A nanobody against Acididesulfobacter glutaredoxin

The nanobody covers a patch of glutaredoxin where one face of a helix leads through a short loop into a strand, with both ends of the chain nearby. The patch offers hydrophobic side chains, several basic residues and backbone available for hydrogen bonding.

Target sequence: MKIIRIFGRSDSKKCNEAIRGLILKRINFKLHNIETDKDAYNEFLRIAGCNAEIPFVIDENNYNIKLDDIKFNEAIF

Starting nanobody: QVQLQESGGGLVAAGGSLRLSCAASGNVSSIRLVGWYRQAPGKERELVASILSNGLTTYADSVKGRFTISRDNAKNTVYLAMASLKPEDTAVYYCAADTGSDGIFIFDEGHPYNYWGQGTQVTVSS

This is the structural model for those sequences.
């Protein structure tokens, strides 16, 4: 089972739309709230760098992926 | 463990309305997402609507504007209000709950953190 990881904030419109997209596509995900989880925030900065935007989405190998490229296709995940 | 019980299905004329209920029992505090799914004969099960514990709702395009998902926390019940029903809405409707660790959402049917009700039949006659 593959699970993607999304770093975001619950009050962000862009993050909420990304979450809706994942749910509609029935993609397994872990949501890291960078406002409330200091370890998640530090991990986000380490992986994504200082200019990274949210939502920031990574696969199980920490490679950044774009949500528009995610399909119901096992080859992507 | 979580148990889910659907109710409210039945036969209705096109243009009519129904309200489905999904009553949750057991370890209800562990529920992070409740979704309504439907499956018509010969078709794959599809997500209809979902509601996260923080209140965020999601709808399939085919039901936007006609269906409304809501939650009554005092009764541990999630509702699907269906209006302007069409014959193509005919299906068995399933309630599902996603549980587990904070922030983790699993949609695979066989996963131990993904609980399903028995299903309730909705039939819309032309």
């Amino acid at each position: 089972m593959k699970i993607i990881r999304i770093f975001g904030r619950s009050d962000s419109k862009k993050c909420n739309e990304a979450i809706r997209g994942l749910i509609l596509k029935r993609i397994n995900f872990k949501l890291h709230n960078i406002e409330t989880d200091k370890d998640a925030y530090n991990e986000f900065l380490r992986i994504a760098g200082c200019n990274a935007e949210i939502p920031f989405v990574i696969d199980e190998n920490n490679y950044n992926i774009k949500l528009d490229d995610i399909k119901f296709n096992e080859a992507i995940f | 463990q979580v148990q889910l019980q659907e109710s409210g299905g039945g036969l209705v004329a096109a243009g009519g309305s129904l309200r489905l209920s999904c009553a949750a029992s057991g370890n209800v505090s562990s529920i992070r997402l409740v979704g309504w799914y439907r499956q018509a004969p010969g078709k794959e099960r599809e997500l209809v609507a979902s509601i996260l514990s923080n209140g965020l709702t999601t709808y399939a395009d085919s039901v936007k504007g006609r269906f409304t998902i809501s939650r009554d926390n005092a009764k541990n019940t999630v509702y699907l209000a269906m209006a302007s029903l069409k014959p193509e809405d005919t299906a068995v409707y399933y309630c599902a709950a996603d549980t587990g660790s904070d922030g983790i959402f699993i949609f695979d049917e066989g996963h131990p953190y993904n609980y399903w009700g028995q299903g309730t039949q909705v039939t819309v006659s032309s």

Numbering runs sequentially along each chain, without an antibody scheme. All structures and outcomes here are computed, and no affinity has been measured.

At the start, the binder's CDR2 loop lies against target helix residues Asn16, Ile19, Arg20, Ile23 and Leu24. Its CDR3 follows the target from Arg26 to Leu31, while framework Arg45 hydrogen-bonds to the backbone of target Arg26. Every swap is made in the binder, and each design is compared with the incumbent, the best so far.

1. The first design swaps leucine 52 to arginine, glycine 103 to valine and phenylalanine 105 to valine. Leu52 rests on target Ile23, while Gly103 and Phe105 pair their backbones with target Leu31 and Phe29. The combination appears strongly detrimental to predicted binding. No reliable complex emerges; a charge beside Ile23 or branched residues disturbing the pairing could be responsible.

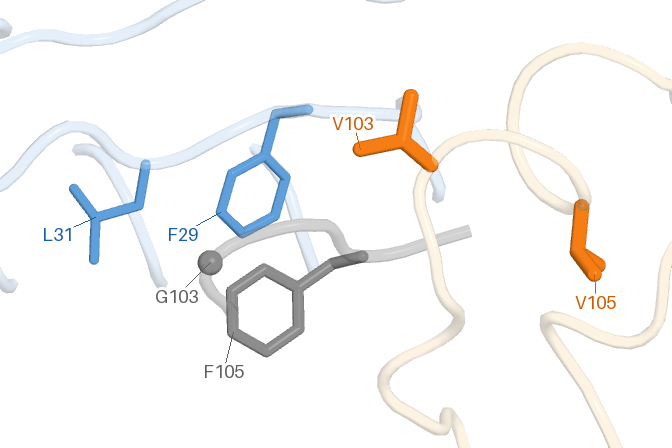
Glycine 103 to valine and phenylalanine 105 to valine, laid onto the earlier pose near target Phe29 and Leu31, with old side chains gray, new ones orange and target residues blue. Each close-up shows one of several predicted models, with close polar atoms joined by dashes; only those that persist from model to model count as bonds in the text.

2. Next come arginine 32 to asparagine and aspartate 108 to asparagine. Arg32 has no lasting target contact, and Asp108 hydrogen-bonds to target Asn28. This variant is predicted to perform better than the incumbent and replaces it. Asn108 keeps the bond, so a charge seems unnecessary there, and binder Leu33 settles against target Ile23. Neither swap can be credited alone.

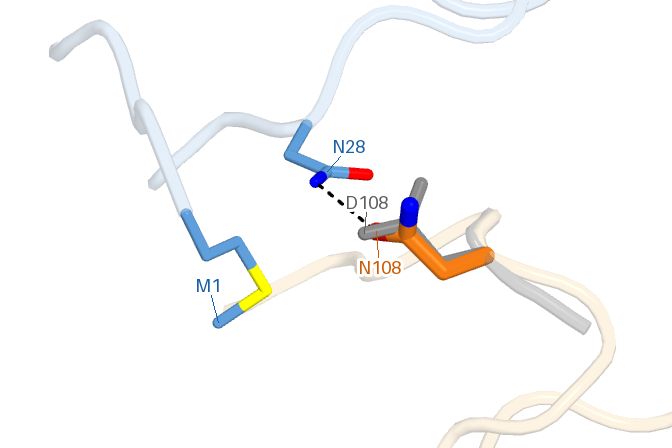
Aspartate 108 to asparagine, with target Met1 and Asn28.

3. This design takes leucine 52 to valine, aspartate 102 to glutamate and isoleucine 106 to asparagine. Leu52 grazes the target helix, Asp102 grazes the strand, and Ile106 lies against target Met1 and Asn28. The computed call is that binding is sharply down. The model finds no convincing placement, perhaps because position 106 loses its hydrophobic side chain.

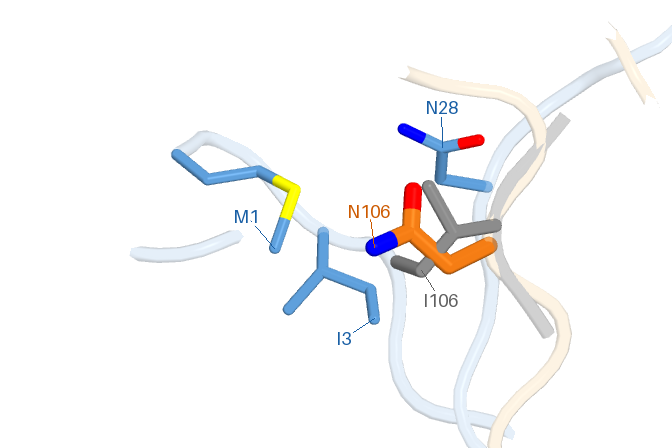
Isoleucine 106 to asparagine, with target Met1, Ile3 and Asn28.

4. Here the swaps are threonine 58 to asparagine, glycine 103 to glutamate and isoleucine 106 to leucine. Thr58 sits against target Arg20, Ile23 and Leu24, Gly103 pairs with target Leu31, and Ile106 meets target Met1 and Asn28. Modeling suggests that binding loosens greatly. With no dependable pose and both loops altered, the cause cannot be singled out.

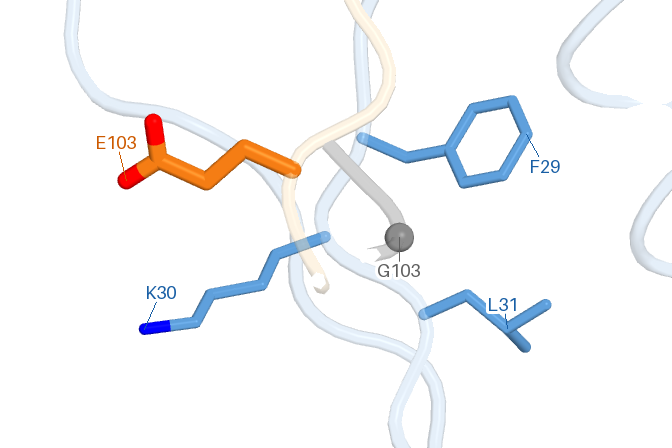
Glycine 103 to glutamate, with target Phe29, Lys30 and Leu31.

5. Within CDR3, this design changes isoleucine 104 to tyrosine, phenylalanine 105 to proline and phenylalanine 107 to isoleucine. Ile104 touches target Lys30, Phe105 pairs with target Phe29, and Phe107 spans target Ile23, Arg26, Ile27 and Phe29. The binder is expected to bind less tightly. Tyr104 reaches target Ile3, Phe29 and Lys30, but Pro105, which has no amide hydrogen, loses the pairing, and Ile107 makes no sustained contact. Those losses probably outweigh the gain.

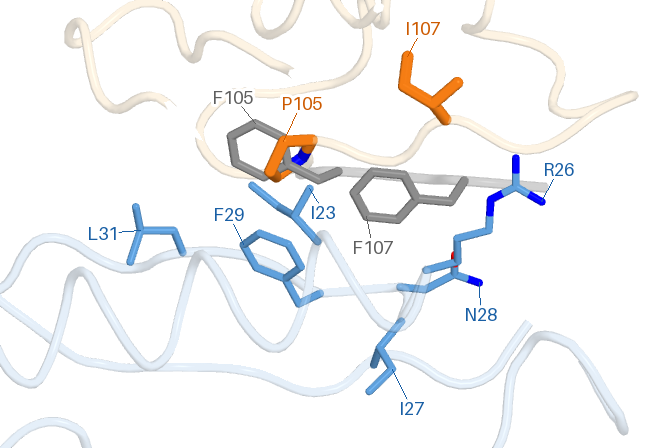
Phenylalanine 107 to isoleucine and phenylalanine 105 to proline, with target Ile23, Arg26, Ile27, Asn28, Phe29 and Leu31.

6. The swap isoleucine 104 to glycine removes a side chain that leans on target Lys30. When it is introduced, predicted binding is greatly weakened. No credible complex forms. Isoleucine probably supplies both hydrophobic contact and a preference for an extended backbone, and glycine offers neither.

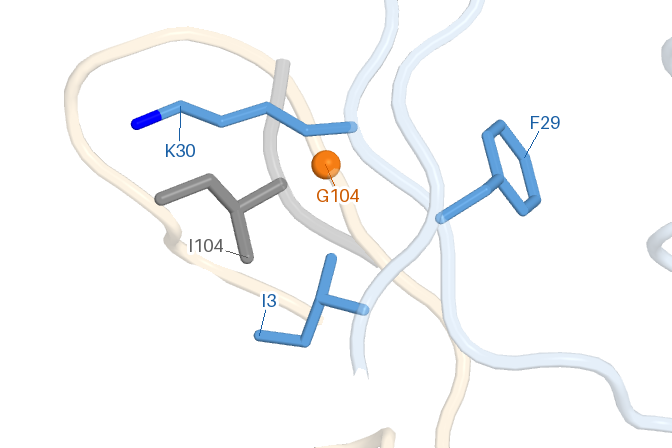
Isoleucine 104 to glycine, with target Ile3, Phe29 and Lys30.

7. Now take phenylalanine 105 to histidine, at a residue that meets target Phe29 through both packing and a backbone bond. The swap appears beneficial to predicted binding and is carried forward. His105 lies against target Asn28, and binder Ile104 takes over the pairing with Phe29. The smaller, more polar ring may let CDR3 settle into a better register along the strand.

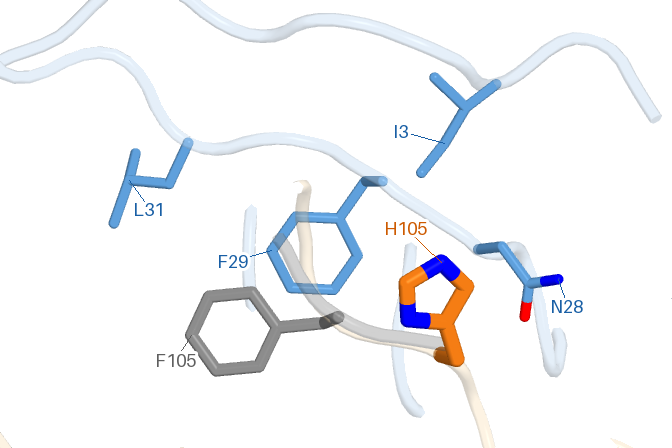
Phenylalanine 105 to histidine, with target Ile3, Asn28, Phe29 and Leu31.

8. This design combines leucine 33 to phenylalanine, leucine 56 to threonine and glycine 103 to lysine. Leu33 brushes target Ile23, Leu56 covers target Asn16, Ile19 and Arg20, and Gly103 skims target Ile3, Phe29 and Lys30. It performs far worse than the incumbent in the prediction. Its placement is unresolved; threonine may cover too little helix, and lysine may crowd the strand.

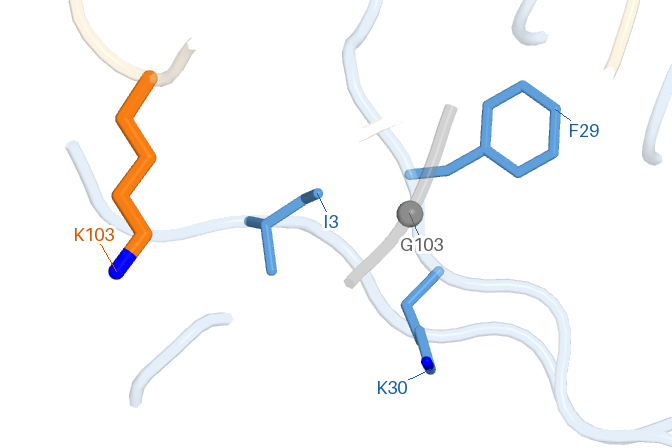
Glycine 103 to lysine, laid onto the earlier pose near target Ile3, Phe29 and Lys30.

9. The next pair is isoleucine 104 to methionine and histidine 105 to serine, at residues facing target Phe29 and Asn28 respectively. By the model's call, binding is far down. Met104 moves to target Leu31 without the Phe29 pairing, Ser105 makes only glancing contact, and binder Arg45 loses its bond to target Arg26. The loop seems to slip out of register.

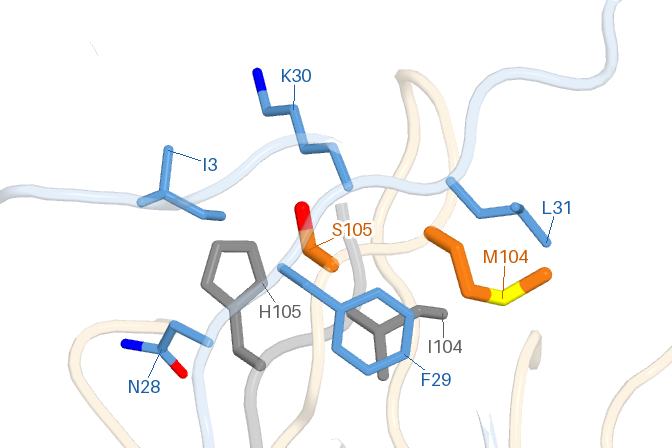
Isoleucine 104 to methionine and histidine 105 to serine, with target Ile3, Asn28, Phe29, Lys30 and Leu31.

10. Here we have tyrosine 59 to leucine, glutamate 109 to aspartate and tyrosine 113 to asparagine. Tyr59 brushes target Leu24, and the other two have no regular target contact. The modeled complex suggests tighter binding, making this the incumbent. Asp109 and binder Phe107 now meet the target's terminal Phe77, and binder His105 reaches target Ile3. The shorter acid may let that chain end nestle closer, although the swaps are not separated.

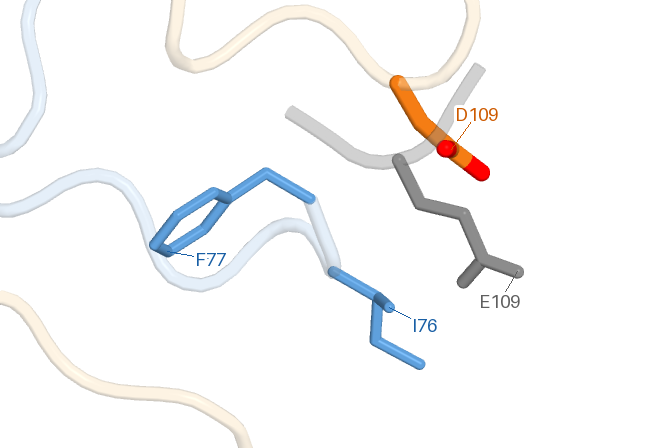
Glutamate 109 to aspartate, with target Ile76 and Phe77.

11. The swap leucine 56 to arginine alters the side chain covering target Asn16, Ile19 and Arg20. The resulting binder is predicted to hold the target much less tightly. No trustworthy pose is found. Arginine likely fits poorly because it replaces a compact hydrophobic cover with a positive charge beside Arg20.

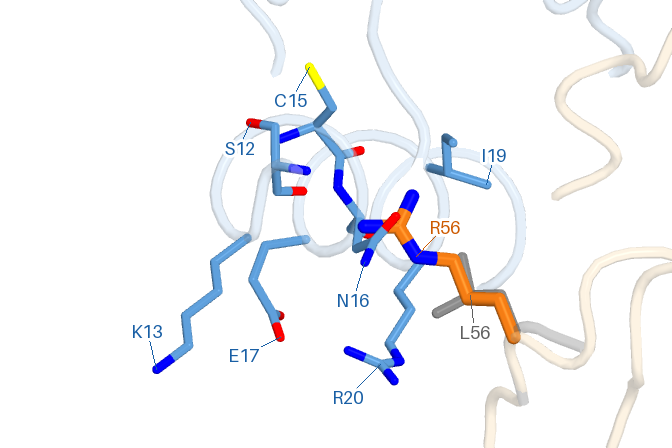
Leucine 56 to arginine, laid onto the earlier pose near target Lys13, Asn16, Glu17, Ile19 and Arg20.

12. Going from isoleucine 104 to valine trims one carbon from the residue paired with target Phe29. With this swap, computed binding is weakened. Val104 keeps the pairing, but binder His105 leaves target Ile3, and binder Phe107 loses its contact with target Arg26 and its bond to Asn28. Isoleucine's extra bulk may help position the neighboring residues.

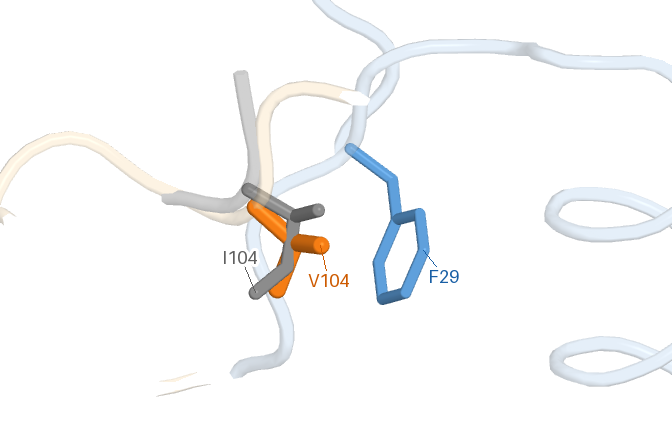
Isoleucine 104 to valine, with target Phe29.

13. In CDR1, leucine 33 to isoleucine reshapes a side chain that lightly touches target Ile23. It appears detrimental to modeled binding. Ile33 sits more firmly on Ile23, yet binder His105 loses target Met1 and Ile3, and binder Tyr37 loses target Phe77. The local gain seems to cost contacts at the target's chain ends.

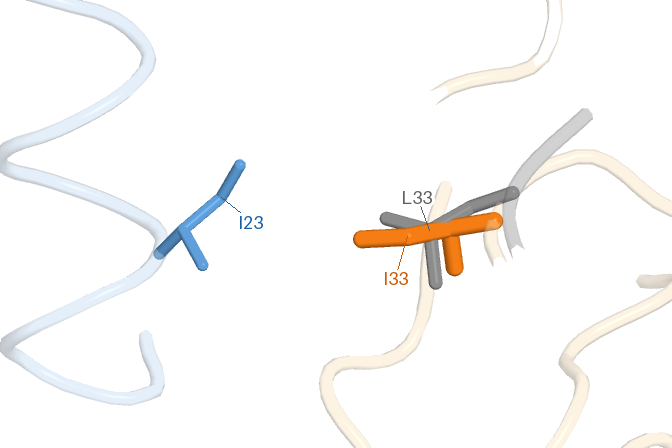
Leucine 33 to isoleucine, with target Ile23.

14. This design pairs serine 50 to asparagine with aspartate 109 to tryptophan. Ser50 skims target Ile23, and Asp109 adjoins target Phe77. The variant is predicted to perform far worse than the incumbent. Both new residues keep those contacts, while binder His105 loses target Met1. So small a change does not explain so large a drop.

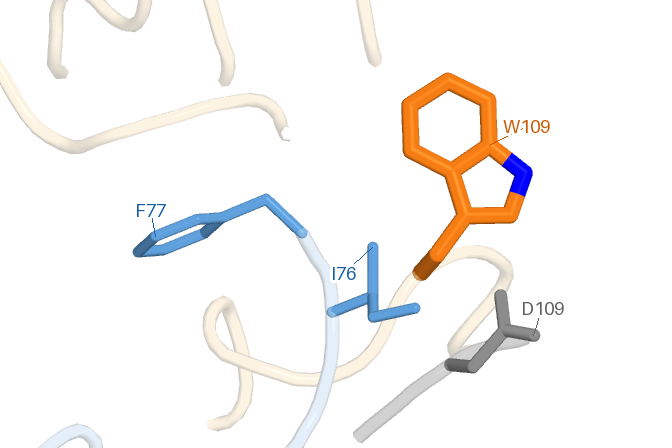
Aspartate 109 to tryptophan, with target Ile76 and Phe77.

15. Next are isoleucine 104 to asparagine and isoleucine 106 to leucine. Ile104 pairs with target Phe29, and Ile106 now hydrogen-bonds to target Asn28 through a backbone group. The predicted call has binding steeply down. Both bonds disappear, along with binder Ser101's bond to target Lys30 and binder Phe107's contact with target Phe77. Neither replacement branches at the beta carbon, which may make the extended conformation harder to hold.

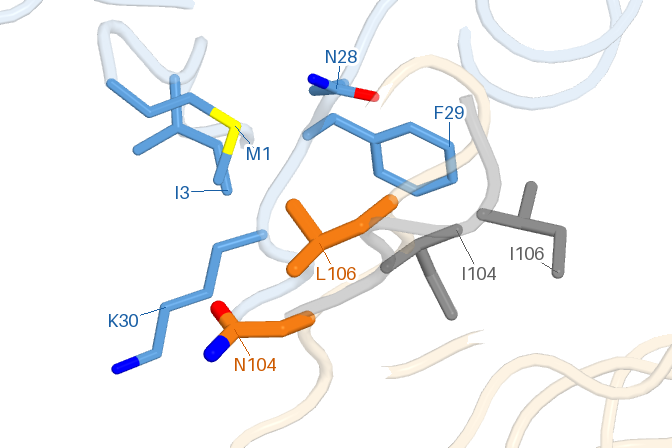
Isoleucine 104 to asparagine and isoleucine 106 to leucine, with target Met1, Ile3, Asn28, Phe29 and Lys30.

16. The swap isoleucine 106 to histidine puts a ring on the residue bonded to target Asn28. The modeled complex points to much looser binding. His106 touches target Met1 and Asn28 without that bond, and the Phe29 pairing passes from binder Ile104 to His105. This resembles the starting register, suggesting that Ile106 helps maintain the newer one.

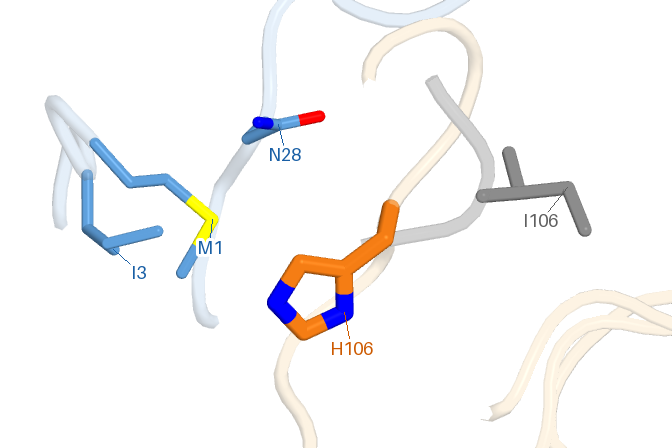
Isoleucine 106 to histidine, with target Met1, Ile3 and Asn28.

17. With glycine 103 to arginine, a long side chain enters a position that skims target Ile3, Phe29 and Lys30. The binder is expected to bind far less tightly. Arg103 meets Ile3, but the pose shifts, parting binder Tyr37 and Arg45 from target Phe77 and breaking binder Ser101's bond to Lys30. There seems to be little room here for a side chain.

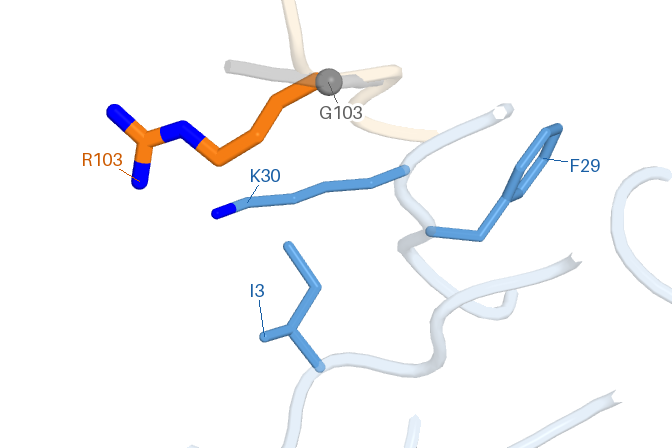
Glycine 103 to arginine, with target Ile3, Phe29 and Lys30.

18. This design swaps serine 101 to glutamine, histidine 105 to methionine and histidine 111 to isoleucine. Ser101 bonds to target Lys30, both histidines touch target Met1, and His105 also meets target Ile3. Once these are introduced, predicted binding is much weakened. Gln101 and Ile111 make no stable contact, and Met105 takes the pairing with target Phe29 from binder Ile104. A return toward the starting register is again a plausible cause.

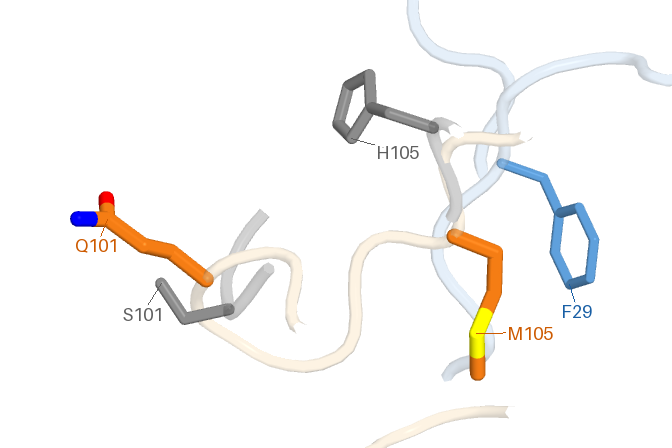
Histidine 105 to methionine and serine 101 to glutamine near target Phe29, with the old binder laid onto the new pose.

19. Here the swaps are leucine 33 to phenylalanine, aspartate 102 to glycine and glycine 103 to phenylalanine. Leu33 grazes target Ile23, and the other two graze target Ile3 and Lys30. Together they appear detrimental to computed binding. Gly102 pairs with target Leu31, Phe103 lies on Ile3 and Lys30, and binder Glu44 forms a salt bridge with target Arg26. However, binder His105 loses target Met1 and Ile3, perhaps displaced by the new ring at 103.

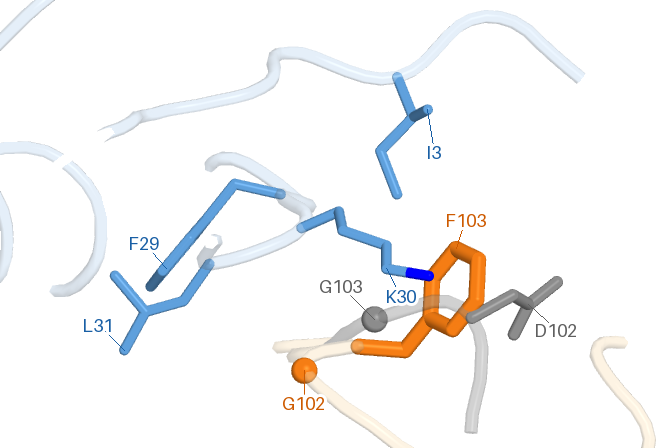
Glycine 103 to phenylalanine and aspartate 102 to glycine, with target Ile3, Phe29, Lys30 and Leu31.

Design 10 is the best overall, with a confidently modeled interface and a large predicted gain over the start. It carries arginine 32 to asparagine, tyrosine 59 to leucine, phenylalanine 105 to histidine, aspartate 108 to asparagine, glutamate 109 to aspartate and tyrosine 113 to asparagine.

Final sequence: QVQLQESGGGLVAAGGSLRLSCAASGNVSSINLVGWYRQAPGKERELVASILSNGLTTLADSVKGRFTISRDNAKNTVYLAMASLKPEDTAVYYCAADTGSDGIHIFNDGHPNNYWGQGTQVTVSS

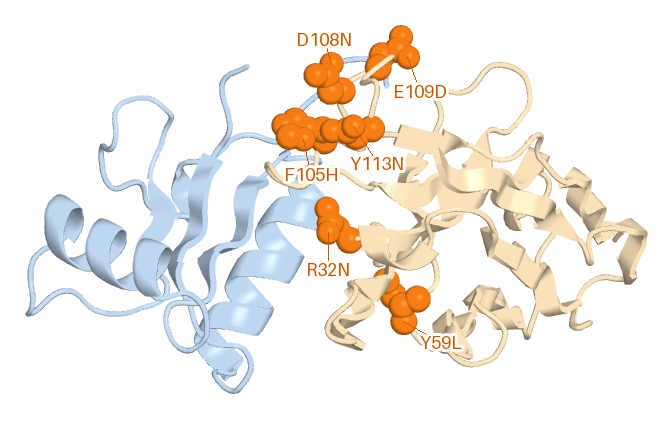
The whole final complex, with the target pale blue, the binder pale orange and side chains that differ from the start as orange spheres.

Along the target strand, the predictions favor an extended CDR3 with glycine at 103 and beta-branched isoleucines at 104 and 106, bonded to target Phe29 and Asn28. They favor histidine at 105, facing target Met1 and Ile3. The best design also keeps a small polar Ser101 by target Lys30 and an aromatic Phe107 bridging target Ile23, the loop and Phe77.

On the helix, they favor a hydrophobic leucine at 56, accompanied by binder Leu47 and Thr58. Target Phe77 is cradled by framework Tyr37, Arg45 and Trp116 and the short Asp109, although the evidence for 58, 101, 107 and 109 comes from combined swaps. The predictions argue against a positive charge at 56, added bulk at 103, replacing the isoleucine at 104 or 106, and new contacts gained by pulling the binder away from the target's chain ends.